Biochemist: A tryptophan sits on one of the target's helices, in a site it shares with prolines, arginines and a loop isoleucine. The target is a DUF3253 domain-containing protein from Alphaproteobacteria, with this sequence: MADEAAIEETMLRLVSERGADKTCCPSEIARALGGPHPDGWSPLMQPVRRVAVRLTKAGRVQILRKGKPVEDPDDFRGIYRLSLPRA

The starting design is an 88-residue minibinder: LNLSDEEIIILVAELAFDEPISEKVAKRIAKRLSKKQLNKLKEGYAKIRGLSKKMQSYKMERVIWDAGIDVEDLLDLIEEVEDEEENN

In silico complex, binder last:
């Protein structure tokens, strides 16, 4: 069962550890909770995305595609990264 | 049907990452992989191609792993090649 509170805590920790100029891949969060094998972490990718959207809307993280913040966190596709919000 | 190297890369990027890529980008990515890795991706996809697209997407990370490819390395490679194409 996915624990969104644990995902949120892990996401905020990893993004903060990277700092303002670097990004975190969502699979890093999934692997921190589900382990290194895809059977453990791959099912977490959807809950991770859901938390990333919620935290972006709350101003706690930022979703980036190709180095740029997405304009609508509910309407993007493809590879994305997470960072602290840019000032 | 036999898949080309480019076709399997397009499928992998779409299914694993929801990332549409061109044949030009896929060709460059394929050149960065070994023939063994490409063949294992094709073999892994063949085992799941009869499933729904949703289930194929769910299983594709396992296919990548079984091919001996690190998922994050593949993500980095796709982003790198796309950036190179955008700058040309």
């Amino acid at each position: 069962m996915a624990d969104e509170a644990a995902i949120e805590e892990t996401m905020l920790r990893l993004v903060s550890e990277r700092g303002a100029d670097k990004t975190c891949c969502p699979s890093e969060i999934a692997r921190a909770l589900g382990g290194p094998h895809p059977d453990g972490w791959s099912p977490l990718m959807q809950p991770v995305r859901r938390v990333a959207v919620r935290l972006t809307k709350a101003g706690r993280v930022q979703i980036l595609r190709k180095g740029k913040p997405v304009e609508d966190p509910d309407d993007f596709r493809g590879i994305y990264r997470l960072s602290l919000p840019r000032a | 049907l036999n898949l080309s190297d480019e076709e399997i890369i397009i499928l992998v990027a779409e299914l694993a990452f929801d990332e549409p890529i061109s044949e030009k980008v896929a060709k460059r990515i394929a050149k960065r992989l070994s023939k063994k890795q490409l063949n294992k991706l094709k073999e892994g996809y063949a085992k799941i191609r009869g499933l729904s697209k949703k289930m194929q997407s769910y299983k594709m990370e396992r296919v990548i792993w079984d091919a001996g490819i690190d998922v994050e390395d593949l993500l980095d490679l796709i982003e790198e090649v796309e950036d190179e194409e955008e700058n040309n």

How are its variants compared?

Structural biologist: Each candidate edits the binder and is judged against the baseline, the best design so far. Every structure and every effect on binding is computed rather than measured.

Biochemist: What does Leu75Met do, in helix 5?

Structural biologist: Predicted affinity increases. Leucine rests against the target's Ile79, while methionine keeps that contact and also reaches target Cys25, probably because it is longer and more flexible. Elsewhere, binder Glu72 meets Cys25, and binder Glu82 gains a salt bridge to target Lys66. Met75 joins the baseline.

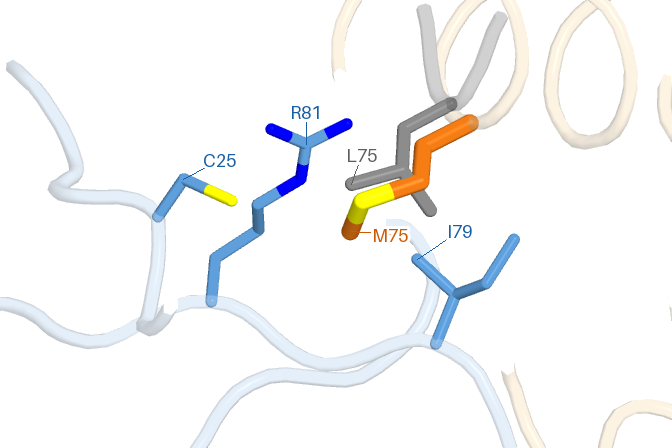
Leu75Met with target Cys25, Ile79 and Arg81, showing the old side chain in gray, the new one in orange and target residues in blue. Dashes in these pictures mark polar contacts in a single prediction; the text follows the consensus of the predictions, so the two can differ.

Biochemist: And Ile78Leu, a turn further along?

Structural biologist: The modelled interface deteriorates sharply. Isoleucine lies against target Ile79, but with leucine the binder cannot be placed reliably. These side chains differ only in branching, so shape may matter here, though there are no new contacts to inspect. Ile78 stays.

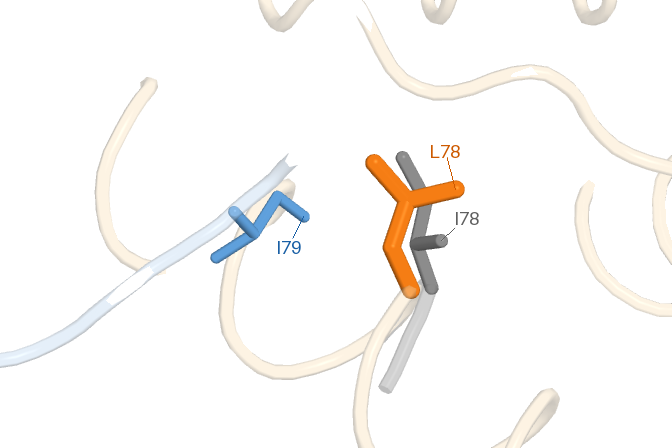
Ile78Leu beside target Ile79.

Biochemist: How does Tyr58Ile fare, in helix 4?

Structural biologist: The modelled interface improves, and Ile58 is carried forward. Both residues hydrogen-bond to target Ser42 through their backbone. Isoleucine also touches target Pro43, as tyrosine does in the starting design but not in the Met75 baseline. A compact hydrophobic group may sit better against that ring, even though binder Glu61 loses its hydrogen bond to Ser42.

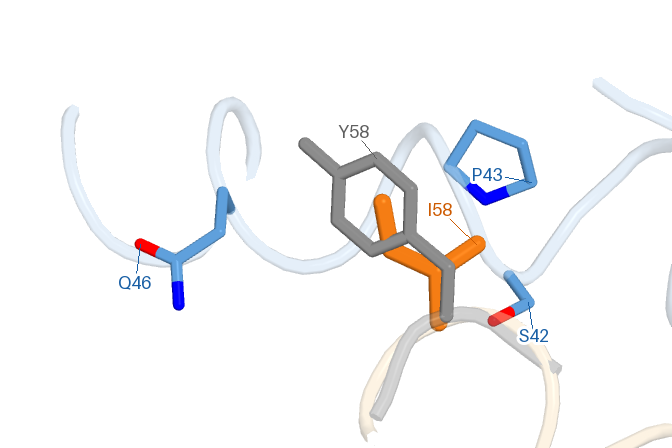
Tyr58Ile with target Ser42, Pro43 and Gln46.

Biochemist: What about Asp76Pro, in helix 5?

Structural biologist: Predicted affinity decreases greatly, so Asp76 remains. Aspartate forms a salt bridge with target Arg81, whereas proline finds no lasting partner, and contacts shift around binder Glu61 and Glu72. Proline also lacks the backbone NH that a helix uses, so both lost charge and helix strain could contribute.

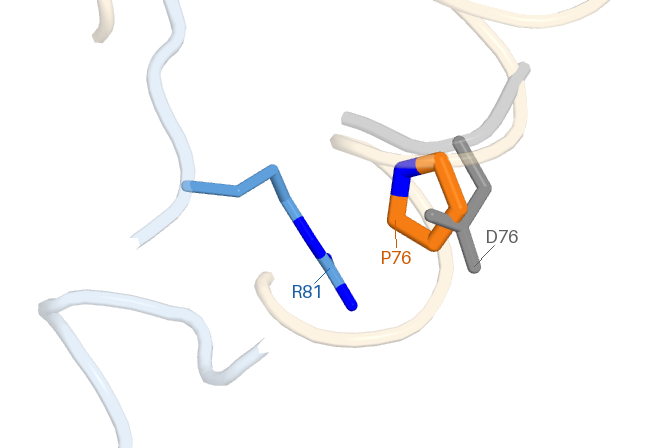
Asp76Pro beside target Arg81.

Biochemist: And Glu86Phe, near the end of that helix?

Structural biologist: Here predicted affinity decreases. Glutamate pairs with target Lys66, while phenylalanine makes no persistent contact with the target. The edit seems to give up a charge pair for nothing, and the baseline keeps Glu86.

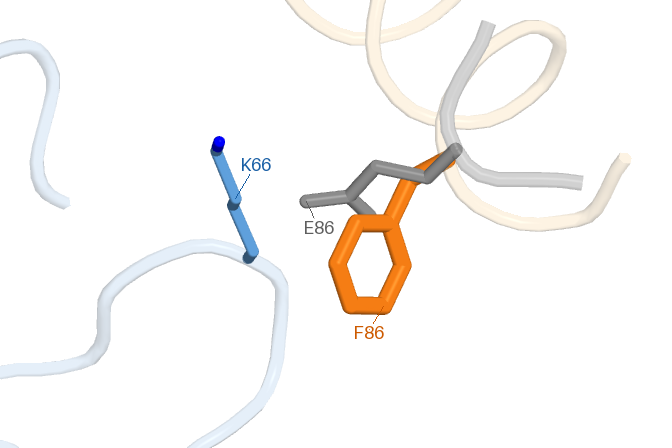
Glu86Phe beside target Lys66.

Biochemist: What happens with Phe17Val + Pro20Gln, in helix 1 and the following loop?

Structural biologist: The modelled interface deteriorates badly, and neither edit is kept. Valine still touches target Ile79, as phenylalanine does, but offers less surface. Proline leans on target Arg77, which glutamine only grazes. Thinner packing or a looser loop could be responsible, but this candidate cannot separate the two.

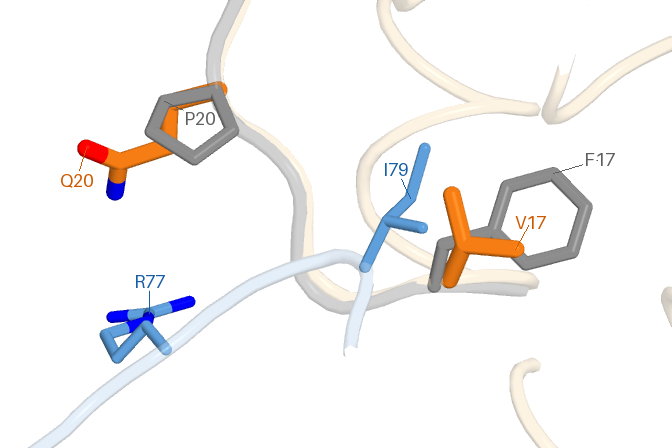
Phe17Val + Pro20Gln with target Arg77 and Ile79.

Biochemist: How about Arg62Tyr + Glu72Phe, in helices 4 and 5?

Structural biologist: There is a large decrease in predicted affinity, so the baseline stands. At position 62, a salt bridge to target Asp39 becomes a hydrogen bond, and packing moves from target His37 to Pro38. Glu72 touches target Cys25, hydrogen-bonds to Ser27 and pairs with Arg31, whereas phenylalanine merely rests on the latter two. Binder contacts with target Ser42 also rearrange. Losing the charge pairs plausibly outweighs any relief of repulsion between Glu72 and target Glu28, though neither edit can be blamed alone.

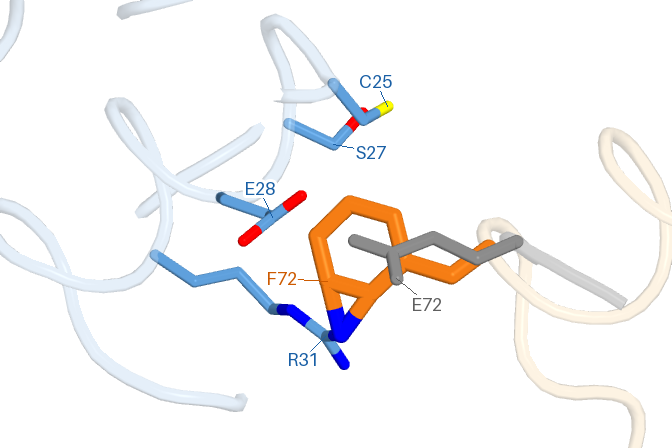
Glu72Phe with target Cys25, Ser27, Glu28 and Arg31.

Biochemist: What does Phe17Asn do?

Structural biologist: Predicted affinity decreases steeply. Phenylalanine covers target Ile79, and with asparagine no dependable binding arrangement emerges. A small polar amide is presumably a poor partner for that hydrophobic side chain. Phe17 is retained.

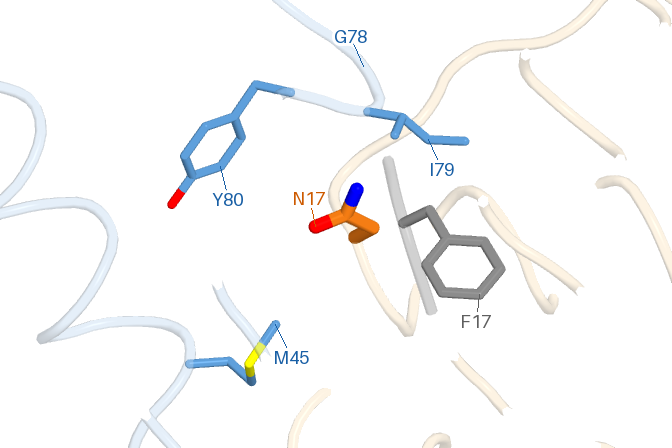
Phe17Asn with target Met45, Gly78, Ile79 and Tyr80.

Biochemist: And Glu82Asn, in helix 5?

Structural biologist: The modelled interface deteriorates severely, so Glu82 stays. Its salt bridge to target Lys66 disappears, probably because asparagine is shorter and neutral, and no stable contact replaces it. Further away, binder Glu19 stops packing against target Ile79, and binder Ile58 loses its backbone hydrogen bond to target Ser42.

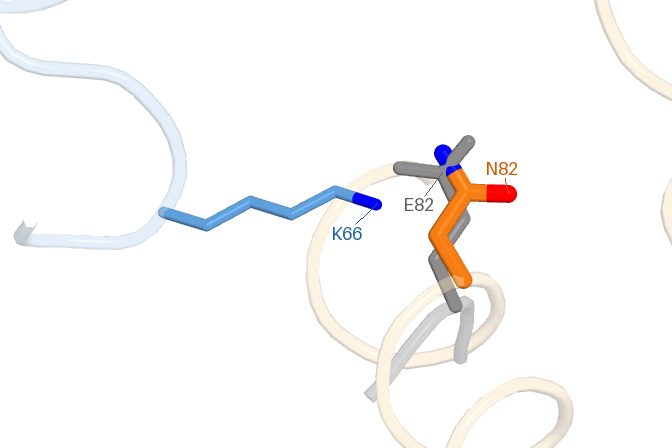
Glu82Asn beside target Lys66.

Biochemist: What comes of Arg62Tyr + Glu86Tyr?

Structural biologist: Predicted affinity decreases by a wide margin, and both edits are dropped. Tyr62 lies against target His37 and Pro38 but lacks arginine's salt bridge to Asp39, while Tyr86 lets go of target Lys66. Binder Glu61 regains its hydrogen bond to target Ser42. Lost charge pairing is again a likely cause, with each edit's share unknown.

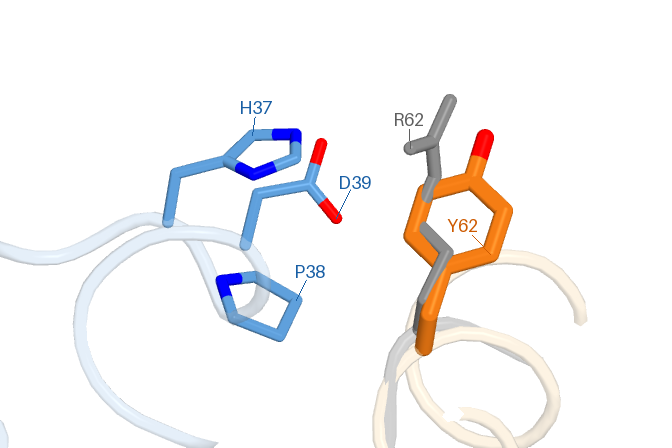
Arg62Tyr with target His37, Pro38 and Asp39.

Biochemist: How does Glu61Phe + Val63Ile fare, both in helix 4?

Structural biologist: The modelled interface improves greatly, and both edits enter the baseline. Glutamate touches target Trp41, the tryptophan you mention, and Ser42. Phenylalanine keeps those contacts and adds target Met45, while binder Ile58 now also presses against Ser42. An aromatic ring should suit tryptophan and methionine better than a carboxylate does. Position 63 has no regular target contact before or after, but it could act through the binder's fold, so the gain belongs to the pair.

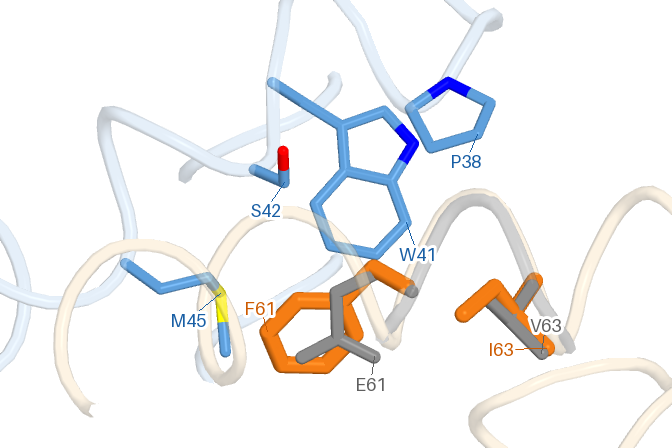
Glu61Phe + Val63Ile with target Pro38, Trp41, Ser42 and Met45.

Biochemist: And Phe61Tyr?

Structural biologist: Predicted affinity is about the same. Tyrosine meets the same target residues, Trp41, Ser42 and Met45, suggesting that the ring does the packing and the hydroxyl adds little. Binder Trp65 loses touch with target Pro36 at no evident cost. The baseline keeps Phe61.

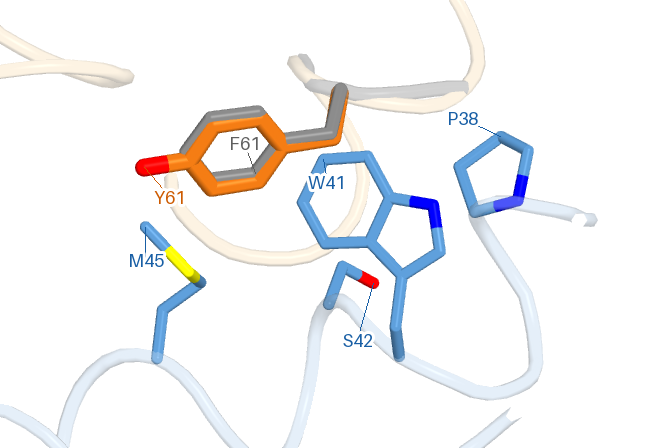
Phe61Tyr with target Pro38, Trp41, Ser42 and Met45.

Biochemist: What about Asp18Thr, in the loop after helix 1?

Structural biologist: The modelled interface holds roughly level, so Asp18 remains. Threonine gives up packing against target Arg77, preserves the backbone-to-backbone hydrogen bond with target Gly78, and adds a hydrogen bond to that glycine's backbone. These changes may offset each other. Binder Trp65 again parts from target Pro36.

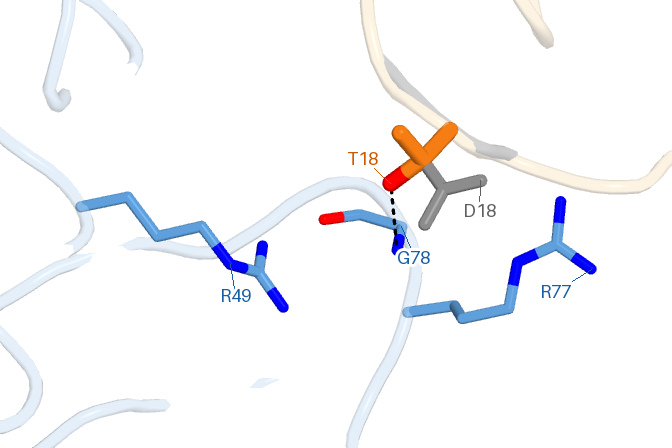
Asp18Thr with target Arg49, Arg77 and Gly78.

Biochemist: What does Lys54Asp do, in helix 4?

Structural biologist: It leaves predicted affinity essentially unchanged and is not adopted. Neither residue engages the target consistently, which may be why reversing the charge is tolerated. Binder Trp65 loses target Pro36 here too.

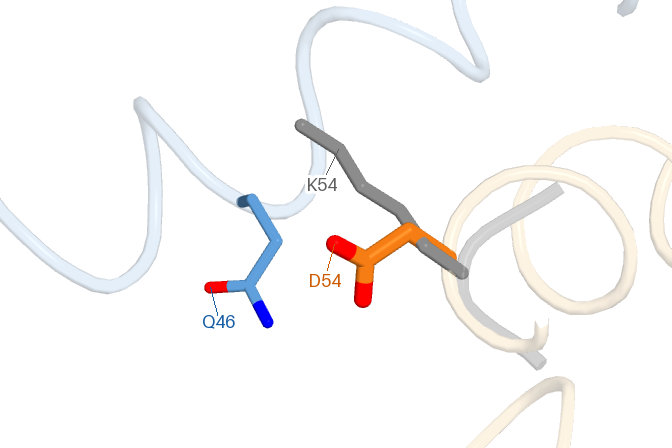
Lys54Asp with target Gln46.

Biochemist: And Lys54Arg?

Structural biologist: Predicted affinity again hardly moves, and Lys54 stays. Arginine keeps the positive charge but likewise finds no steady partner on the target. The same Trp65 contact drops out.

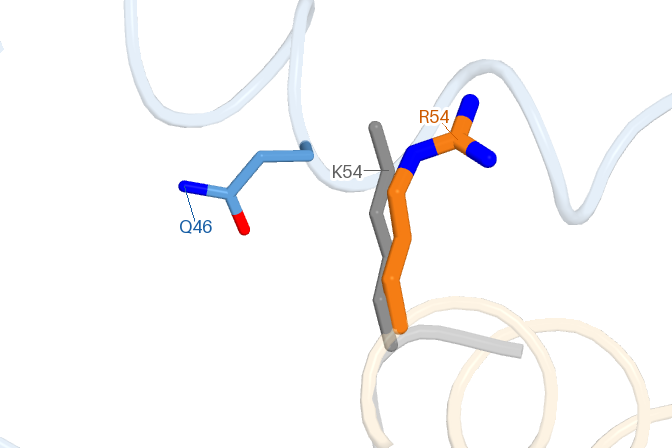
Lys54Arg with target Gln46.

Biochemist: How does Asp18Ser fare?

Structural biologist: The modelled interface is about as good as before, so the baseline is unchanged. Serine loses the packing against target Arg77 but holds the backbone bond to target Gly78. Aspartate, threonine and serine all share that bond, suggesting that the main chain matters most here.

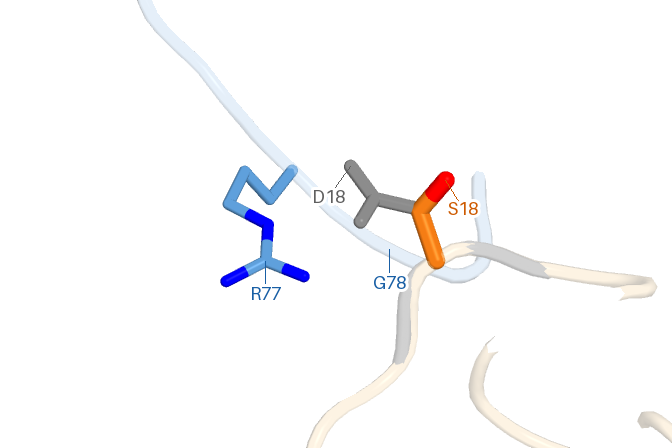
Asp18Ser with target Arg77 and Gly78.

Biochemist: Which design ranks best overall?

Structural biologist: The one carrying Tyr58Ile + Glu61Phe + Val63Ile + Leu75Met. Its interface is predicted with confidence and ranks far above that of the starting design. Its sequence is: LNLSDEEIIILVAELAFDEPISEKVAKRIAKRLSKKQLNKLKEGYAKIRGLSKKMQSIKMFRIIWDAGIDVEDLMDLIEEVEDEEENN

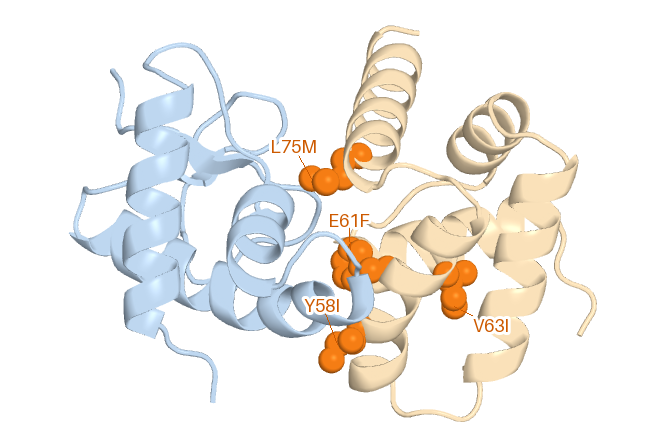
The whole final complex, with the target in pale blue, the binder in pale orange and side chains that differ from the start as orange spheres.

Biochemist: So what does this target want from a binder?

Structural biologist: The predictions favor two hydrophobic patches bordered by charge pairs. Around target Ile79, they favor the binder's aromatic Phe17, branched Ile78 and flexible Met75, which also reaches target Cys25. Around target Trp41 and Met45, they favor phenylalanine or tyrosine at binder position 61, both seen only alongside Ile63. Nearby, binder Ile58 covers target Pro43, while binder Trp65 and Val71, never varied, lie against target Pro38 and Trp41 respectively.

At the edges, the favored design sets binder Arg62 against target Asp39, and the acidic Glu72, Asp76 and Glu82 against target Arg31, Arg81 and Lys66. Binder Glu19 and Glu79 add untested salt bridges to target Arg65 and Arg81. Glutamate is also preferred at binder position 86, although its salt bridge is absent from the final model. Binder positions 18 and 54 tolerate the substitutions examined.

The predictions argue against trading those charge pairs for neutral or aromatic side chains, placing proline at position 76, shrinking Phe17, or changing the branching of Ile78.